The starting design is a helical minibinder of 82 residues, modelled against a jacalin-type lectin domain-containing protein from Rhizophagus.

Target: MIFIGLTQSVSLNKRQGYEICYADFANGVDGSFQFADSEGPFKLKKRSIRHRVYGQFTRGFEKDTNIKNYEFFIITKKGRKVDFTKDFKENVKIFPSGGTTPFQNDYKNDDHSVNNIIGGKFFVKHKGKKLASSLIKRI

Starting design: RQRPIFRRLRQLERRAGRALRRGDPLAFRAISNAAAILLRILRAEMRNHGASPRSRRRLRRLERRFDRLNRRFERAIERAAA

Here is the predicted structure of the unmutated complex.
Amino acid sequence: MIFIGLTQSVSLNKRQGYEICYADFANGVDGSFQFADSEGPFKLKKRSIRHRVYGQFTRGFEKDTNIKNYEFFIITKKGRKVDFTKDFKENVKIFPSGGTTPFQNDYKNDDHSVNNIIGGKFFVKHKGKKLASSLIKRI
Amino acid sequence: RQRPIFRRLRQLERRAGRALRRGDPLAFRAISNAAAILLRILRAEMRNHGASPRSRRRLRRLERRFDRLNRRFERAIERAAA
Repeated sequence: MIFIGLTQSVSLNKRQGYEICYADFANGVDGSFQFADSEGPFKLKKRSIRHRVYGQFTRGFEKDTNIKNYEFFIITKKGRKVDFTKDFKENVKIFPSGGTTPFQNDYKNDDHSVNNIIGGKFFVKHKGKKLASSLIKRI
Repeated sequence: RQRPIFRRLRQLERRAGRALRRGDPLAFRAISNAAAILLRILRAEMRNHGASPRSRRRLRRLERRFDRLNRRFERAIERAAA
């Protein structure tokens, strides 16, 4: 029996095909978010994983265009909160039409990893009350 | 690995088409941008792990379909601005 070299794919390539998940909103608000893990070689001497988020709401914020009145966060399957609210408040504007500008960010903390968030729910709250939620699905 | 990304891109293509037909430019732009990101990821996957000639042809066809949708959108925007 021979165990030569053919099982080395894990050590030679850690990209198991980009880990990707997404959340589609169609109740309360409309929009879609994508979460992808990738390596970020240009920022560090050692390779590290970057947890990339990209998304946009296209409807649902018509009644209150003040981004400061909203919260955006994930509750993971294990009950942990991954909060995006500060980053939304700093970078996202709500149009009078009820959509928003895009949200995009990269995170180093593994709390934002696809493995940690997949199967959880992405919540939007308005003045403390749930406006919408969406299940985070494997691509 | 590439198949789930192809499936999602096809879904986004259909949704982009619907947004264009109903005259929803914000939705169209949001979907088009999401697709562009996934296309970049798919190209990187093919670069790093290889791709069959069939998969490369599928990618080219999909890119042409998004290009056509984007051109239709740009023409619609130009007409509305005139």

The binder lays its first two helices across the target's strands. From helix 1, P4 and I5 meet target I139 and I20, while R8 and R15 form salt bridges with target D24. Helix 2 runs from L26, beside target T58, F95 and G99, to A44 and E45 at target Y18. All structures and binding effects here are a prediction model's presumably sensible estimates, not measurements.

Round 1 combines R15W, A34S, A44G and H49N. Binder R15 pairs with target D24, A34 grazes target Q34 and Y54, A44 rests on target Y18, and H49 meets the target's own R15. Predicted affinity rises, and all four mutations are kept. W15 lies against D24, S34 stays marginal, G44 has no lasting contact and N49 only brushes target K14. Binder N33 gains a hydrogen bond to target Y54, but no single mutation can be credited.

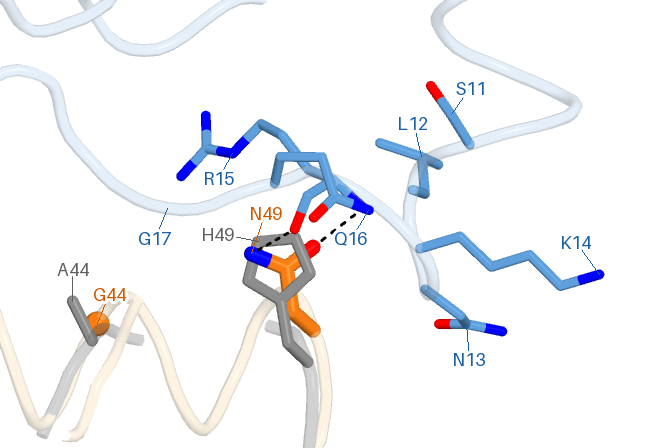
H49N and A44G near target residues S11 to G17, with old side chains gray, new ones orange and target residues blue. Here and below, any dashes link polar atoms that lie close in one sampled model; the text follows the consensus of the predictions, so the two can differ.

Round 2 makes I37F, where the isoleucine touches target Y54. The modelled interaction gets stronger, and F37 joins the best design so far. The ring reaches target Q34, A36, R52, V53 and Y54, probably covering strand surface that isoleucine leaves open. Binder R8 also gains a hydrogen bond to target Q34, while binder S34 and I41 settle against target Q34 and A36.

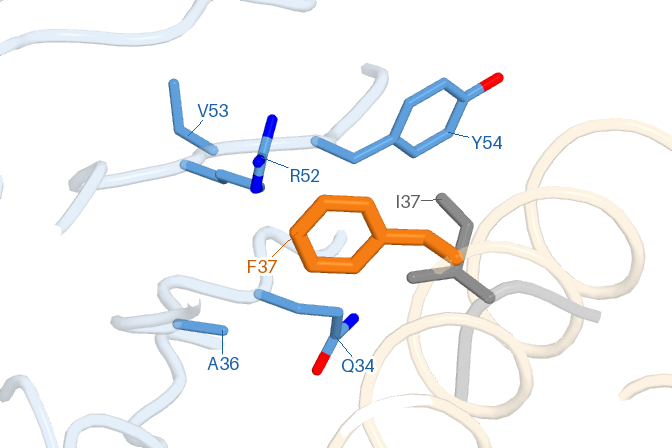
I37F with target Q34, A36, R52, V53 and Y54.

Round 3 brings A27Q, G44L, E45D and A80E. A27 skims target T58, G44 now has a backbone hydrogen bond to target Y18, E45 leans on that tyrosine, and A80 has no steady partner. Predicted affinity holds level, so the set is not kept. L44 and D45 both touch Y18, Q27 and E80 add little, and binder L26 loses target G99. These positions may be tolerant, or small effects may cancel.

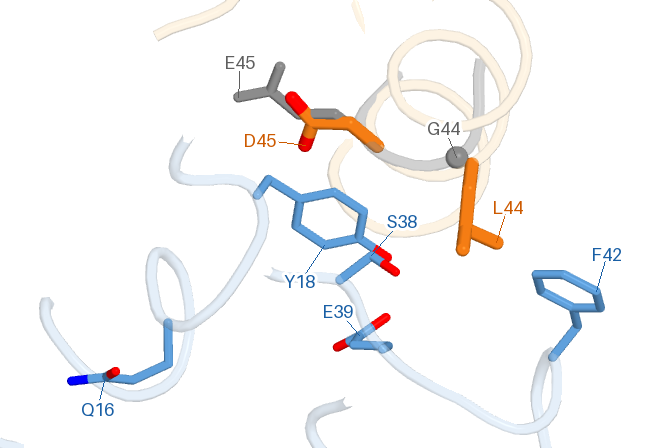
G44L and E45D with target Q16, Y18, S38, E39 and F42.

Round 4 tests I41Y, replacing a side chain seated on target I20 and A36. The mutation is computed to be unfavorable and is dropped. Y41 keeps both partners, adds target Y18 and S38, and hydrogen-bonds to the Y18 backbone. However, binder I5 loses target I20 and F37 loses target V53, suggesting that the larger ring disturbs its neighbors' fit.

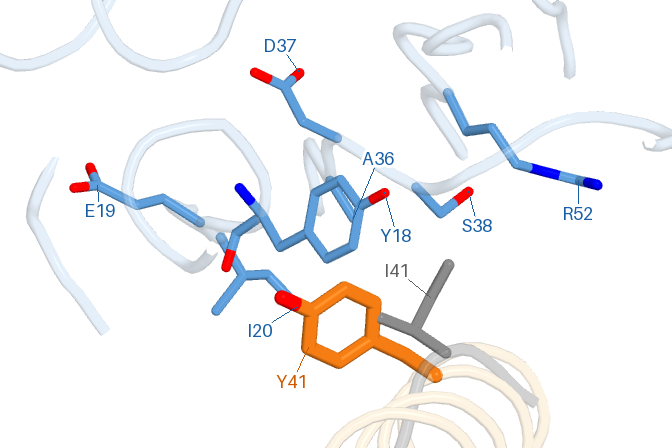
I41Y with target Y18, I20, A36, S38 and R52.

Round 5 joins R8M, L26H, N48H and N49K. R8 lies on target Y22, pairs with D24 and hydrogen-bonds to S32 and Q34, while L26 covers target T58, F95 and G99. N48 hydrogen-bonds to target Y18 and E39, and N49 is at the fringe of target Q16 and Y18. Predicted affinity falls sharply, and the set is discarded. The model cannot place this variant reliably. Losing the arginine's polar network is a plausible cause, though the other mutations may contribute.

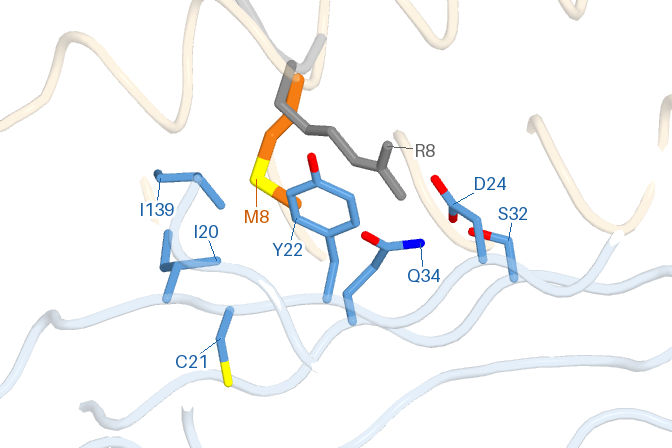
R8M, overlaid on the earlier design's pose, with target Y22, D24, S32 and Q34.

Round 6 introduces R7K, A30M, L38M and I41K. R7 grazes target I139, A30 meets target Q56, L38 sits on target I20 and Q34, and I41 on target I20 and A36. Together they are predicted to destabilize the complex greatly, and none is kept. The binder shifts and its I5 leaves target I20. K7 has no regular partner, M30 spreads to target G31, S32 and T58, M38 reaches I139, and K41 hydrogen-bonds to the backbone of target D37. A charge on a nonpolar patch or added bulk could be responsible.

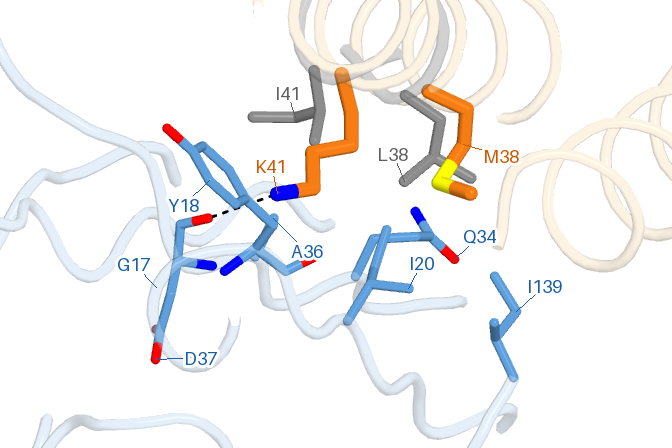
I41K and L38M with target Y18, I20, Q34, A36, D37 and I139.

Round 7 changes the asparagine bonded to target Y18 and E39, with N48D. The modelled interaction is about as strong as before, and N48 stays. D48 keeps the Y18 hydrogen bond but puts a negative charge near E39. Solvent at this edge of the interface may soften the repulsion.

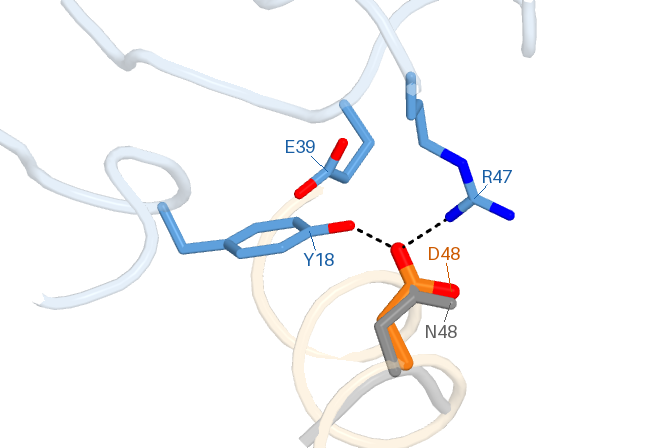
N48D with target Y18, E39 and R47.

Round 8 makes P4A, at a proline resting on target I139. The modelled interaction gets weaker, so proline remains. A4 still touches I139, binder R1 picks up target Y18, and binder S34 loses target Q34. These contacts do not clearly explain the result, though proline's rigidity may help set the start of helix 1.

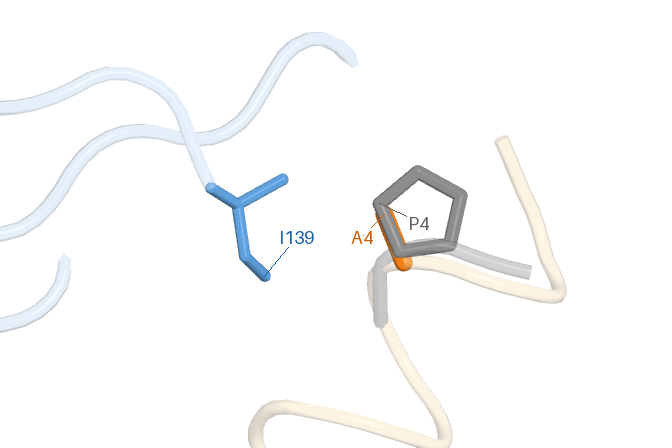
P4A with target I139.

Round 9 tries S55N in helix 3, where the serine has no consistent target contact. Predicted affinity is essentially unchanged, and the mutation is left out. N55 likewise finds no partner, as expected for a position away from the interface.

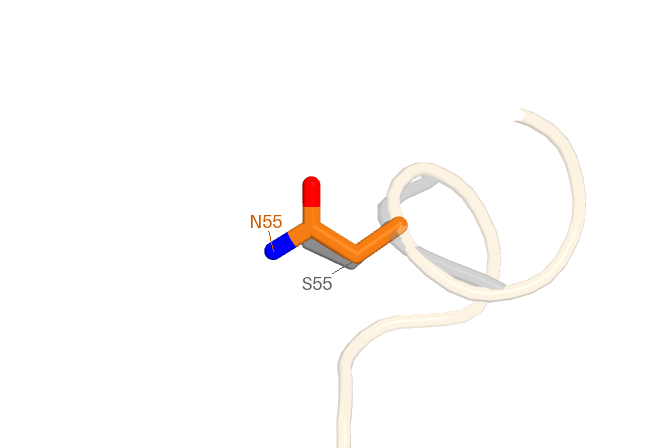
S55N, with no target residue near enough to draw.

Round 10 applies L38P to the leucine lying on target I20 and Q34. This is computed to be highly unfavorable, and leucine stays. No dependable binding arrangement emerges. Proline lacks the backbone NH that a helix needs, so it probably distorts helix 2 as well as removing the leucine's contacts.

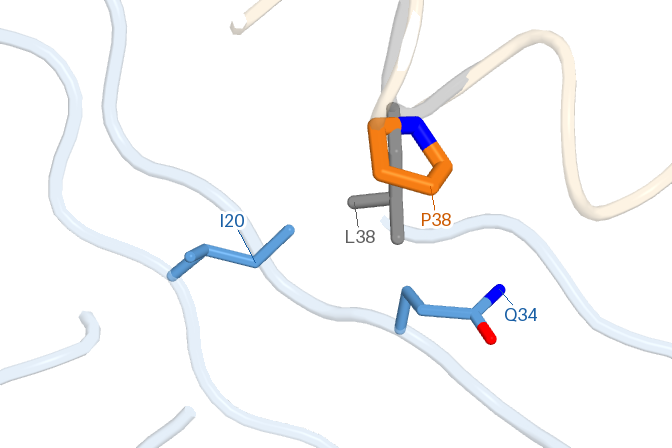
L38P with target I20 and Q34.

Round 11 groups R7Y, R8K, F37A and E45K. R7 is marginal at target I139, R8 bonds to target D24, S32 and Q34, F37 spans the patch from target Q34 to Y54, and E45 touches target Y18. The modelled interaction gets much weaker, and the group is set aside. The binder's placement becomes uncertain. Lysine cannot reproduce arginine's spread of hydrogen bonds and alanine leaves the ring's site empty, but the effects cannot be separated.

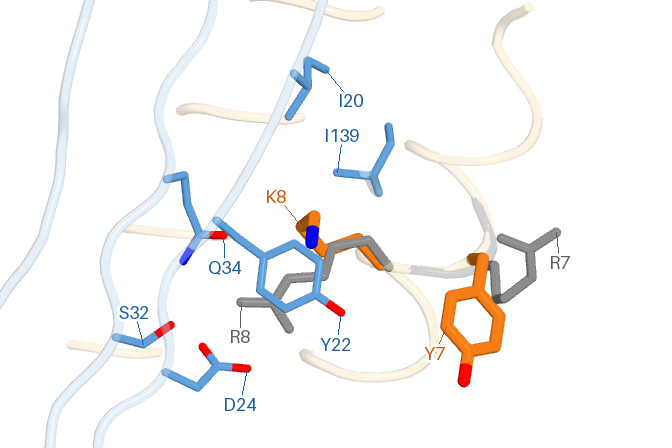
R8K and R7Y, overlaid on the earlier design's pose, with target Y22, D24, S32, Q34 and I139.

Round 12 takes E45D alone, shortening the side chain next to target Y18. The mutation is computed to be neutral, and E45 is retained. D45 still touches Y18, so either acid seems long enough for this contact.

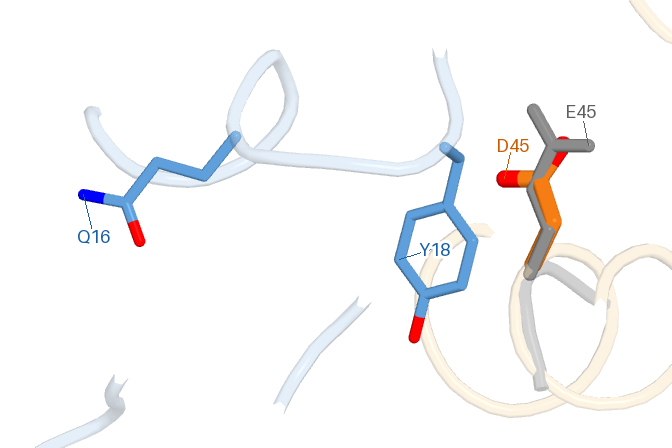
E45D with target Q16 and Y18.

Round 13 tests L38H, at the position over target I20 and Q34. Predicted affinity drops steeply, and the best design so far stands. H38 hydrogen-bonds to Q34 but no longer meets I20, and binder F37 loses target V53. The new polar bond apparently cannot replace the nonpolar contact.

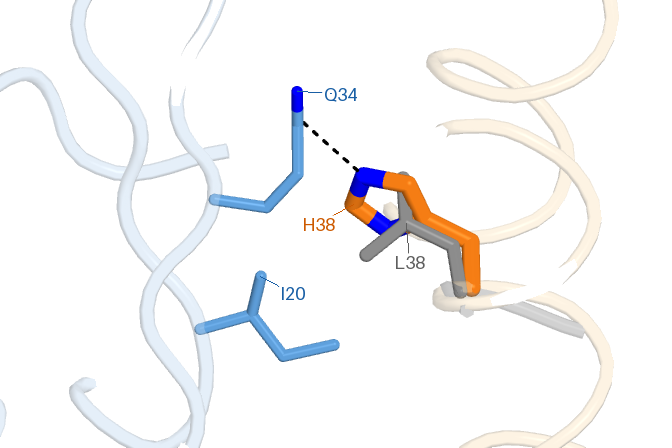
L38H with target I20 and Q34.

Round 14 makes R8Y, replacing the arginine that lies on target Y22 and bonds to D24, S32 and Q34. It is predicted to destabilize the complex severely and is not adopted. Y8 touches Y22 and target I139 and hydrogen-bonds to the same three polar residues, but the salt bridge is gone. Arginine's charge and shape probably both matter, since the lysine variant in round 11, despite keeping the charge, also fares poorly alongside its other mutations.

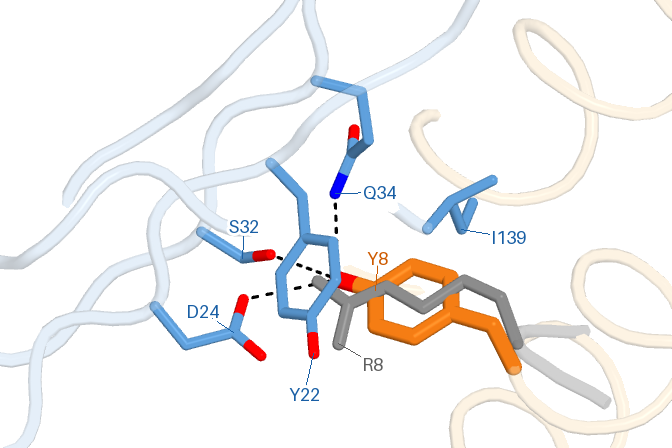
R8Y with target Y22, D24, S32, Q34 and I139.

Round 15 introduces P53R at a helix 3 proline with no stable target contact. Predicted affinity hardly moves, and P53 stays. R53 does not engage the target either, which likely explains the indifference.

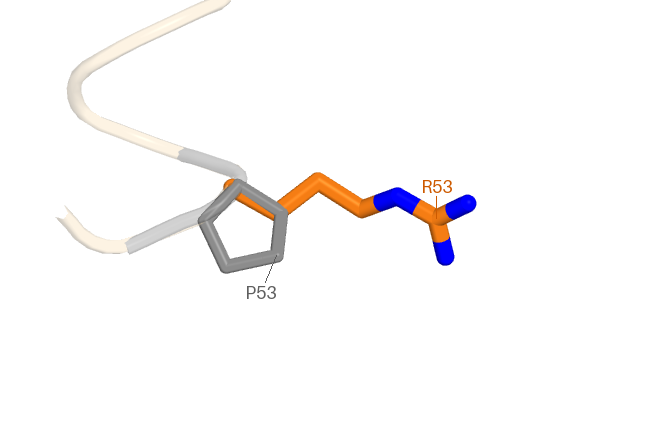
P53R, with the old binder overlaid on the new pose and no target residue near enough to draw.

Round 16 tries L38W, again at the leucine on target I20 and Q34. The modelled interaction weakens greatly, and the mutation is dropped. W38 keeps both partners and adds target Y22 and I139, but binder R8 loses its hydrogen bond to Q34 and F37 loses target V53. The indole probably crowds a site that leucine already fits.

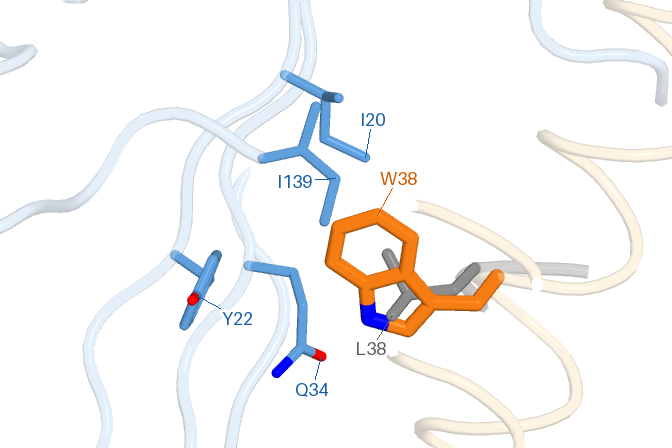
L38W with target I20, Y22, Q34 and I139.

The best design overall comes from round 2 and carries R15W, A34S, I37F, A44G and H49N. Its predicted affinity is far above the starting design's, and its interface is modelled with confidence.

Final design: RQRPIFRRLRQLERWAGRALRRGDPLAFRAISNSAAFLLRILRGEMRNNGASPRSRRRLRRLERRFDRLNRRFERAIERAAA

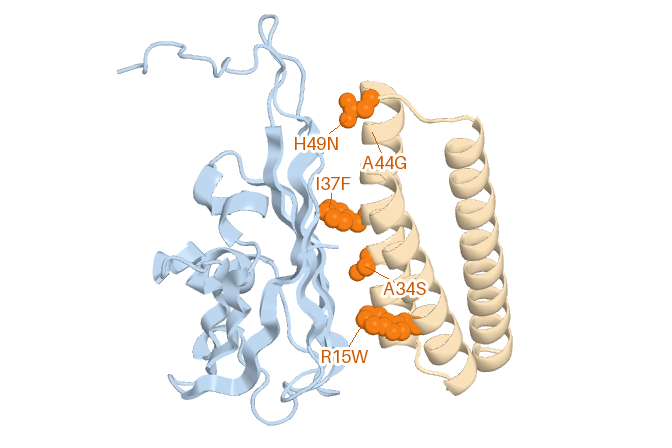
The whole final complex, with the target pale blue, the binder pale orange and side chains that differ from the start as orange spheres.

Against this target, the predictions favor a close-fitting nonpolar stripe on binder helix 2: phenylalanine at 37 over target Q34, A36 and R52 to Y54, leucine at 38 on target I20 and Q34, and isoleucine at 41 on target I20 and A36. On helix 1 they favor arginine at 8, linking target D24, S32 and Q34, and proline at 4 against target I139. Binder positions 45 and 48 accept aspartate, and 53 and 55 tolerate the changes tried. The predictions argue against proline, histidine or tryptophan at 38, tyrosine at 41 and giving up R8. Extra contacts or hydrogen bonds do not appear to pay when they cost the salt bridge or disturb the fit around target I20 and Q34.